Client: The target is a DUF2380 domain-containing protein from Labrys.

Target sequence: MSLIVGTRRRSLQYWSGRPRGQLRQTGVTALVLLAMAAALPSHGRAGEAGKALLALPFGYLDTSGEASDQKEAHADRLKAMSTRLTDRLQAGGSYRIVPATPGIIACASNDQDCLLGEARKAGADLILTGAVHKTSTLISAIWVGVFDAKDGKRTFFRQISFRGDTNEAWQHATDFVAGQLQEEARQAR

Starting nanobody: QVQLVESGGGLVQAGGSLRLSCAASRSTLRFSTMGWYRQAPGKQRELVADISSGGSTNYADSVKGRFTIARDNAKNTAYLQMNSLKPEDTAVYYCNARDRMFFDIDLWGQGTQVTVSS

In silico complex, binder last:
């Protein structure tokens, strides 16, 4: 799998309200008791700690000029990408996945007022949108944006080129995007 | 080799009608704006009409009341109904589709000729 990464952070800001928690740790009584914690239970409280993220299904744009029409095979792959992305984000603990509602699915993918209104009704803090753009027979890009559900500001954007129009290539591109989103959430703390 | 596919152009007598269609047949992305521009020989390309995904329309003054733009979001298709055609409407008509929310997408069709004879 060839993953060509030529991204620049294009968001005007990432994560409004970035914590400025400045704790003066003047206490010297460090808690050594935590040293026994090698067998501590997994902290499976990701949904309680993470922002509520509603992920829309991925869109598809084909400008490749390829003669054969593979729209249906790509549609299946797009569903697999959406599921894989949300599963990895949920497992990573930085986000709580909110199910898409019939109302938000009925919105046009770029209708901001509809998307924001439906996301707020569903209790989402964030909306994730994305698309795959096939630019040639060999090269595609995955585009991902995250928007604040309250004001619609874009807080994250990536466009990542990758090679291969295969299930495996798309799966690897999806995993890379998931890692980018997980890192973004960590840095926003 | 399909991007934006225009159809419905042709030769028509003054006072006649044509209906242009523009389809993004291989794509599921719903564009924030779809519309038509036209270019007559020796002139710059000018906006004719556009329509947002929510249905808001914008028309050039020269076509108001004669042309109607509509879109079918399920088919990813825009339509331009051109009534009461005049010889000055003769041009190549280009479909345009844009998405400003996600990405800087700005796609153009190959163009379809509209010729209005007197």
């Amino acid at each position: 799998m060839s993953l060509i990464v030529g991204t620049r952070r294009r968001s005007l800001q990432y994560w409004s309200g970035r914590p400025r928690g400045q704790l003066r740790q003047t206490g010297v009584t460090a808690l050594v008791l935590l040293a026994m914690a090698a067998a501590l239970p997994s902290h499976g409280r990701a949904g309680e700690a993470g922002k509520a993220l509603l992920a829309l299904p991925f869109g598809y744009l084909d400008t490749s000029g390829e003669a054969s029409d593979q729209k249906e095979a790509h549609a299946d792959r797009l569903k697999a990408m959406s599921t894989r992305l949300t599963d990895r984000l949920q497992a990573g603990g930085s986000y709580r996945i909110v199910p898409a509602t019939p109302g938000i699915i009925a919105c046009a993918s770029n209708d901001q007022d509809c998307l924001l209104g439906e996301a707020r009704k569903a209790g989402a803090d964030l909306i994730l949108t994305g698309a795959v753009h096939k630019t040639s027979t060999l090269i595609s890009a995955i585009w991902v944006g995250v928007f604040d559900a309250k004001d619609g500001k874009r807080t994250f954007f990536r466009q990542i080129s990758f090679r291969g129009d295969t299930n495996e290539a798309w799966q690897h591109a999806t995993d890379f995007v998931a890692g980018q989103l997980q890192e973004e959430a960590r840095q926003a703390r | 080799q399909v991007q934006l596919v225009e159809s419905g152009g042709g030769l028509v007598q003054a006072g006649g009608s044509l209906r242009l269609s523009c389809a993004a047949s291989r794509s599921t992305l719903r564009f924030s704006t779809m519309g038509w521009y036209r270019q007559a020989p020796g002139k710059q390309r000018e906006l004719v009409a556009d329509i947002s995904s929510g249905g808001s329309t914008n028309y050039a003054d020269s076509v108001k009341g004669r042309f109607t733009i509509a879109r079918d979001n399920a088919k990813n298709t825009a339509y331009l109904q051109m009534n009461s055609l005049k010889p000055e409407d003769t041009a190549v008509y280009y479909c345009n589709a844009r998405d400003r929310m996600f990405f800087d997408i700005d796609l153009w069709g190959q163009g379809t000729q509209v010729t209005v004879s007197s």

Consultant: Every structure and binding outcome here is a computed prediction, with no measurement behind it.

Client: Numbering sequentially along each chain, the first variant combines Ser27Asp and Phe102Leu. The binder's Ser27, in CDR1, rests on target Leu61 and hydrogen-bonds to the Asp62 backbone. Phe102, in CDR3, lies against target Ser109, Asn110 and Thr129. What happens?

Consultant: Predicted affinity decreases sharply, and no reliable binding arrangement emerges. A negative charge near target Asp62 could be responsible, as could losing the aromatic ring, but the two edits cannot be separated. The starting design remains the baseline.

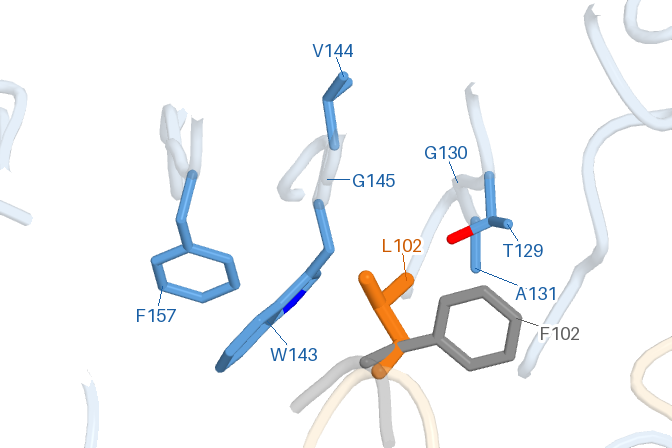
Phe102Leu near target Thr129, Ala131 and Trp143, with the old side chain gray, the new one orange and target residues blue. Only one of the repeated predictions is pictured each time, with dashes for its possible hydrogen bonds; the text counts only contacts that most of the models share.

Client: What about Ile105Val? This CDR3 isoleucine sits against target Leu61.

Consultant: That brings a predicted gain and becomes the baseline. Valine only grazes target Leu61 and His133, but the binder repositions. Its Phe102 now meets Gly130, Ala131 and Trp143, and its Phe103 adds Leu61, Val132 and His133 to its contacts. Binder Gln1 reaches Ala67, while Ser32 leaves Asn110. Removing one methyl group may let both rings settle better against the target's strands.

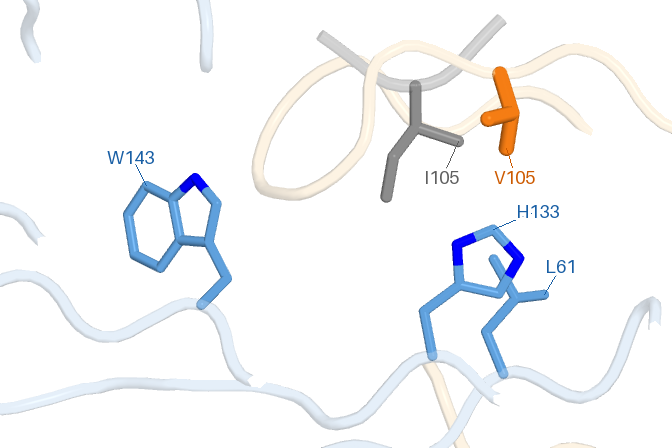
Ile105Val beside target Leu61, His133 and Trp143.

Client: The next variant has Phe103Tyr, on the CDR3 ring that touches target Leu61, Ala131, Val132, His133 and Trp143. What does a hydroxyl do there?

Consultant: It causes a large predicted loss. The binder moves, and tyrosine keeps only Trp143 of those partners. This largely nonpolar patch probably lacks room or a hydrogen-bond partner for the hydroxyl, so the baseline keeps phenylalanine.

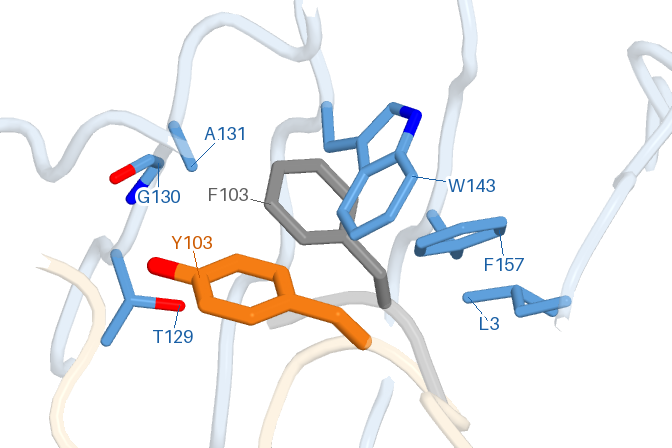
Phe103Tyr near target Ala131 and Trp143, with the earlier binder overlaid on the new pose.

Client: And Phe102Thr alone, replacing the ring that rests on target Gly130, Ala131 and Trp143?

Consultant: The edit is predicted to be strongly deleterious, and the binder has no dependable placement. Glycine and alanine offer a shallow surface that a flat ring can cover while touching tryptophan. Threonine is probably too small and polar to do the same.

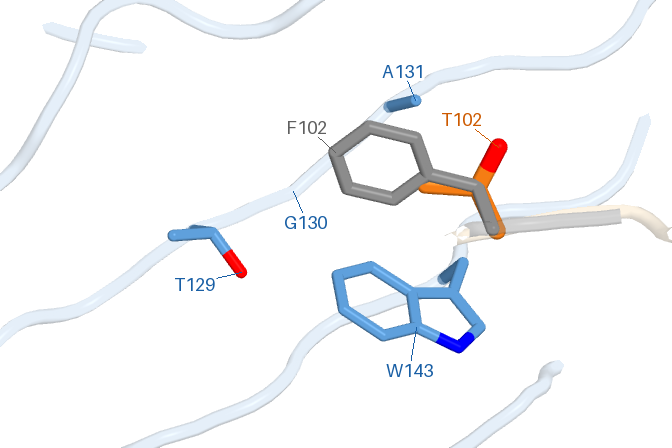
Phe102Thr with target Thr129, Gly130, Ala131 and Trp143.

Client: How does Phe102Asn fare, putting an amide in place of that same ring?

Consultant: Predicted affinity falls steeply. In a shifted complex, asparagine touches and hydrogen-bonds to target Thr129, and binder Met101 picks up Asn110, but Phe103 loses Val132. A new hydrogen bond apparently cannot replace the ring's broad nonpolar contact. The baseline stands.

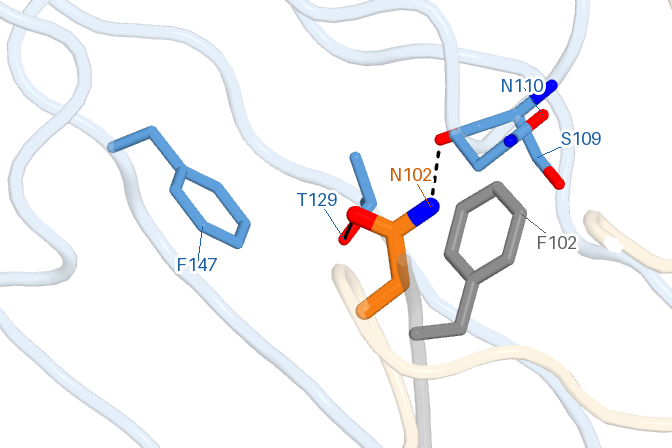
Phe102Asn near target Asn110, Thr129 and Phe147, with the earlier binder superimposed on the new pose.

Client: Now take Ser53Thr with Arg100Tyr. The binder's Ser53, in CDR2, hydrogen-bonds to target Asn110, while Arg100 in CDR3 has no consistent partner on the target.

Consultant: Together they give a large predicted loss. Threonine lies against target Ala108 without the bond to Asn110, and tyrosine reaches target Arg8. The missing bond might matter, or arginine might help shape CDR3. Neither edit is tested alone, and neither is kept.

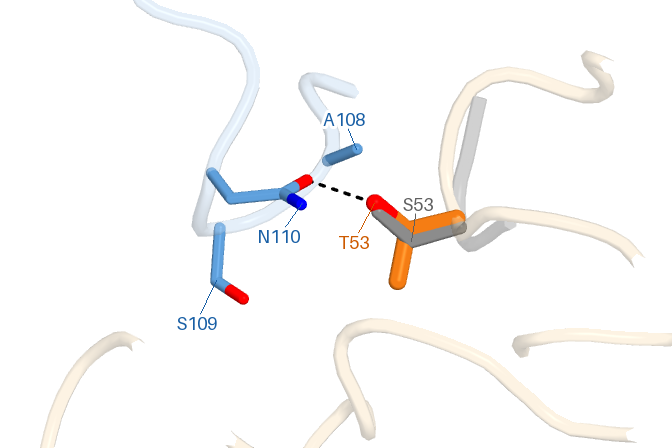
Ser53Thr beside target Ala108, Ser109 and Asn110.

Client: What of Val105Phe? The binder's valine makes only glancing contact with target Leu61 and His133.

Consultant: Predicted affinity decreases, so valine stays. The new ring rests on His133 and binder Ser32 regains Asn110, but Phe103 loses Ala131 and Val132. Binder Arg30 also loses its hydrogen bond to the backbone of the target's own Ile105. As with isoleucine, extra bulk here seems to hinder the seating of Phe103.

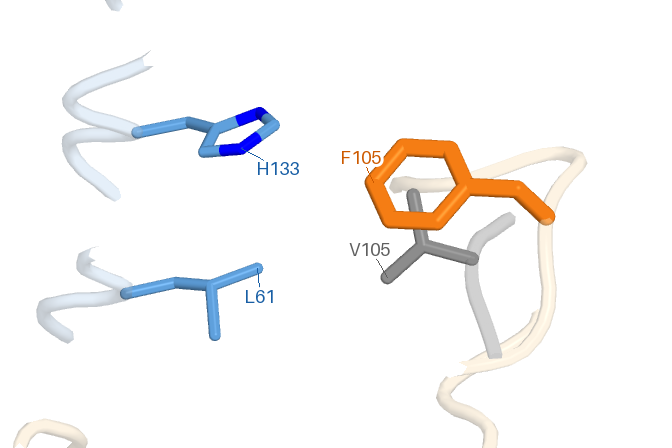
Val105Phe next to target Leu61 and His133.

Client: Another variant pairs Ser27Val with Phe103Trp. Serine has its contact with target Leu61 and its bond to the Asp62 backbone, and phenylalanine spans Leu61, Ala131, Val132, His133 and Trp143.

Consultant: The pair is predicted to be highly deleterious, with no trustworthy complex to inspect. Valine has no hydroxyl for hydrogen bonding, and tryptophan may overfill a site that also disfavors tyrosine. Either could account for the loss, and both are dropped.

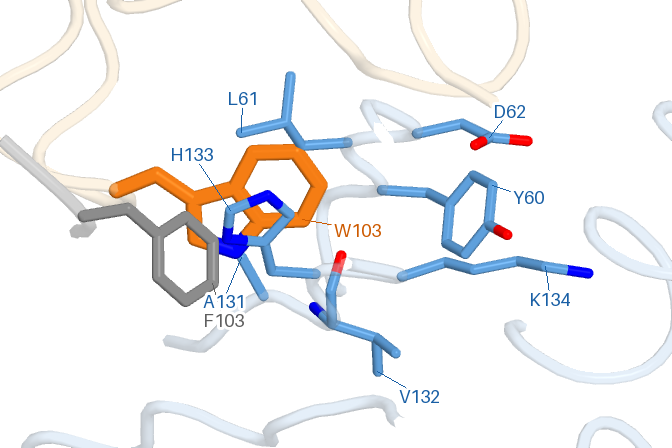
Phe103Trp near target Leu61, Ala131, Val132 and His133, with the variant placed on the earlier design's pose.

Client: Does Gly54Asn change anything? That CDR2 glycine just brushes target Ala108.

Consultant: It is predicted to be neutral, and the baseline keeps glycine. Asparagine lightly touches Ala108 and Asn110, while binder Gln1 leaves Ala67. The position probably lies at the rim, where a side chain fits without contributing much.

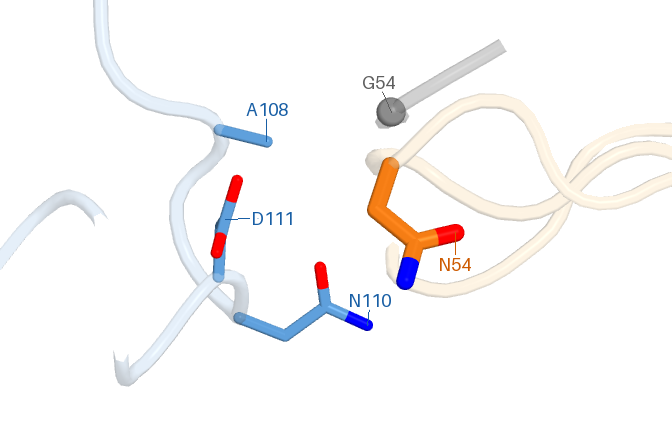
Gly54Asn near target Ala108, Asn110 and Asp111.

Client: Phe102Met offers a flexible nonpolar chain in place of the ring on target Gly130, Ala131 and Trp143. How does it compare?

Consultant: Predicted affinity decreases greatly. The binder shifts, methionine settles against target Thr129 and Val144, and Phe103 loses Val132. Being hydrophobic appears insufficient here, which suggests that the ring's flat, rigid shape matters too. Phenylalanine stays.

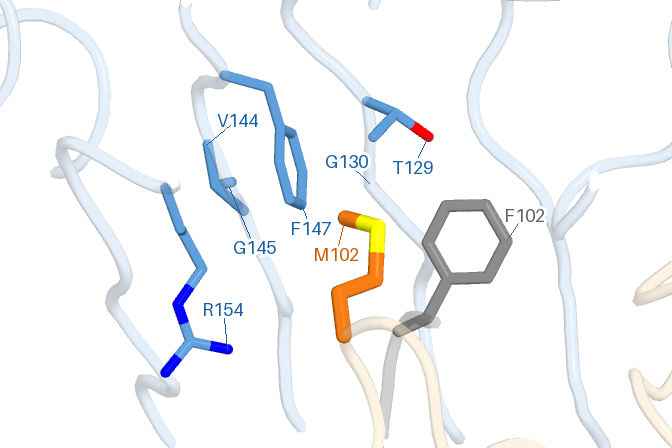
Phe102Met near target Thr129, Val144 and Phe147, with the earlier binder overlaid on the new pose.

Client: Consider Ser27His with Phe102Glu. These replace the serine beside target Leu61 and Asp62 and the ring on Gly130, Ala131 and Trp143.

Consultant: The result is a large predicted loss, with no credible docking and no change of baseline. Glutamate would put a charge on a mostly nonpolar surface, and histidine may crowd the space serine occupies. The single edits at 102 make glutamate a plausible cause, but histidine's share is unknown.

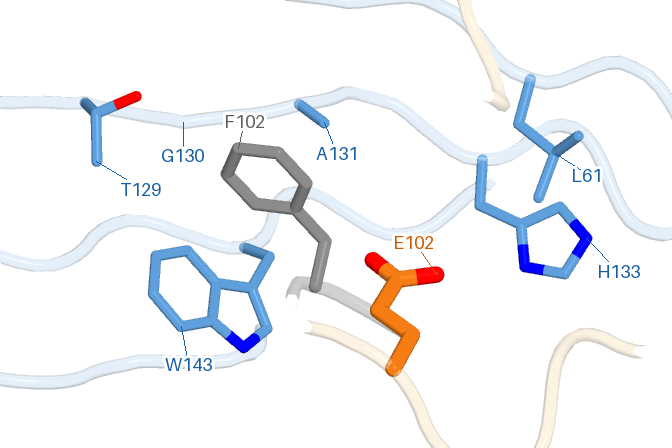
Phe102Glu near target Gly130, Ala131 and Trp143, with the variant placed on the earlier design's pose.

Client: What about Ser32Asp in CDR1 together with Ser52Thr in CDR2? Neither serine keeps a regular contact with the target in the baseline.

Consultant: Predicted affinity increases, and this variant becomes the baseline. Aspartate just grazes target Ser109, threonine makes no lasting contact, and binder Gln1 loses Gly65 and Ala67. These contacts do not explain the gain. The edits might steady the binder's loops, but neither can be credited individually.

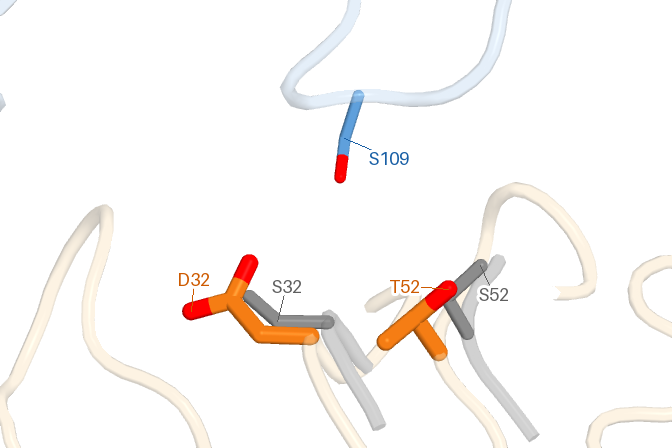
Ser32Asp and Ser52Thr, shown with target Ser109.

Client: Then there is Leu107Thr in CDR3, where the leucine only lightly touches target Leu61 and Thr63.

Consultant: Predicted affinity drops heavily, and the binder's position becomes uncertain. Such faint contacts hardly account for that. Leucine may support the shape of CDR3 or shield the interface edge in a way the shorter, more polar threonine cannot. It stays in the baseline.

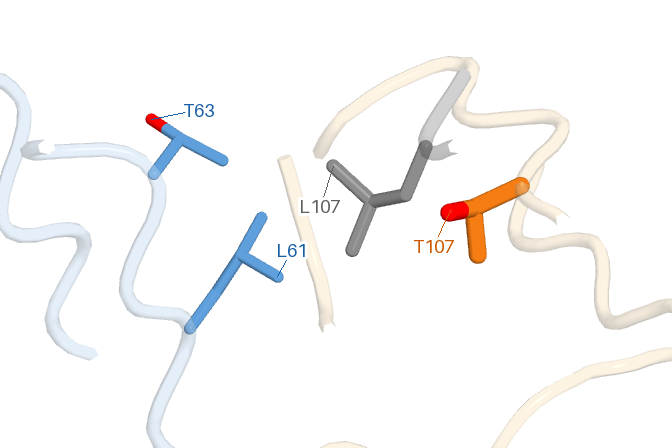
Leu107Thr beside target Leu61 and Thr63.

Client: And Phe102Ser with Leu107Arg? The binder's Phe102 now covers target Thr129, Gly130, Ala131 and Trp143, with a hydrogen bond from its backbone to Trp143. Leu107 still skims Leu61 and Thr63.

Consultant: This combination is predicted to be strongly deleterious and yields no convincing complex, so it is set aside. Both edits swap a hydrophobic side chain for a polar or charged one. Each position is sensitive to other single edits, so either may contribute.

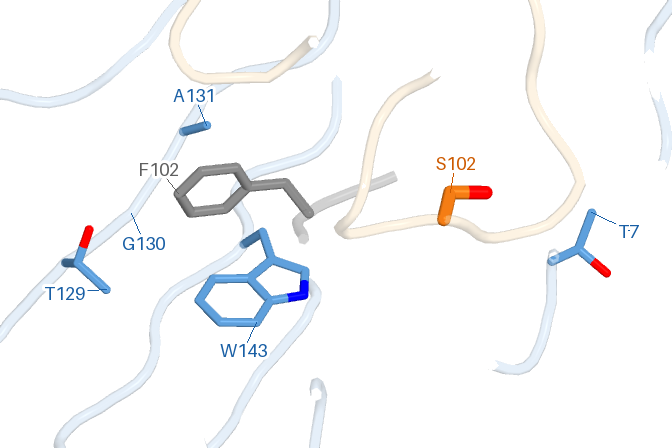
Phe102Ser near target Thr129, Ala131 and Trp143, with the variant placed on the earlier design's pose.

Client: Phe102His puts a different aromatic ring at that site on target Thr129, Gly130, Ala131 and Trp143. What is the outcome?

Consultant: It gives a predicted loss, though a milder one than the other replacements here, and the baseline holds. Histidine only brushes Thr129 and Trp143, without the backbone hydrogen bond, while binder Ser25 gains a bond from its backbone to target Lys71. A flat ring may preserve part of the fit, but this one is smaller and more polar.

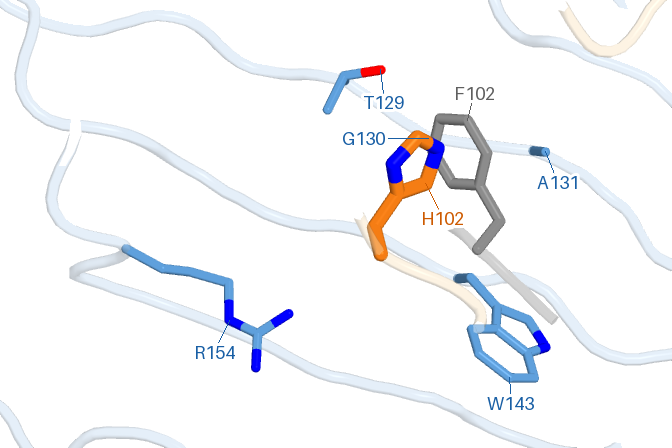
Phe102His with target Thr129, Gly130, Ala131 and Trp143.

Client: Which design is best overall?

Consultant: The one carrying Ile105Val, Ser32Asp and Ser52Thr. It shows a large predicted gain over the start, although confidence in its modelled interface is only moderate.

Final sequence: QVQLVESGGGLVQAGGSLRLSCAASRSTLRFDTMGWYRQAPGKQRELVADITSGGSTNYADSVKGRFTIARDNAKNTAYLQMNSLKPEDTAVYYCNARDRMFFDVDLWGQGTQVTVSS

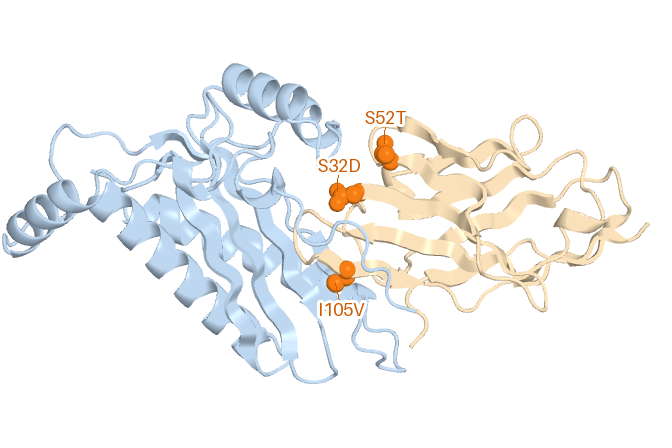
The final complex, with the target pale blue, the binder pale orange and side chains that differ from the start as orange spheres.

Client: So what does this target want from a binder?

Consultant: The predictions favor two phenylalanines in CDR3: Phe102 over target Thr129 to Ala131 and Trp143, and Phe103 against Leu61, Ala131 to His133 and Trp143. Beside them, binder Met101 rests on Trp15 and Phe147.

CDR1 supplies hydrogen bonds to the target's backbone: Arg26 to residues 66 to 68, Ser27 to Asp62, Thr28 and Leu29 to Tyr60, and Arg30 to Ile105 and Cys107. Binder Ser27, Leu29 and Phe31 also gather around target Leu61. These roles rest on the modelled structure, since none of those residues is edited alone.

Elsewhere on the binder, the predictions favor a small valine at 105, leucine at 107, and Asp32 with Thr52 as a pair. They argue against smaller, polar or flexible replacements at 102, an added hydroxyl at 103, extra bulk at 105 and a polar side chain at 107.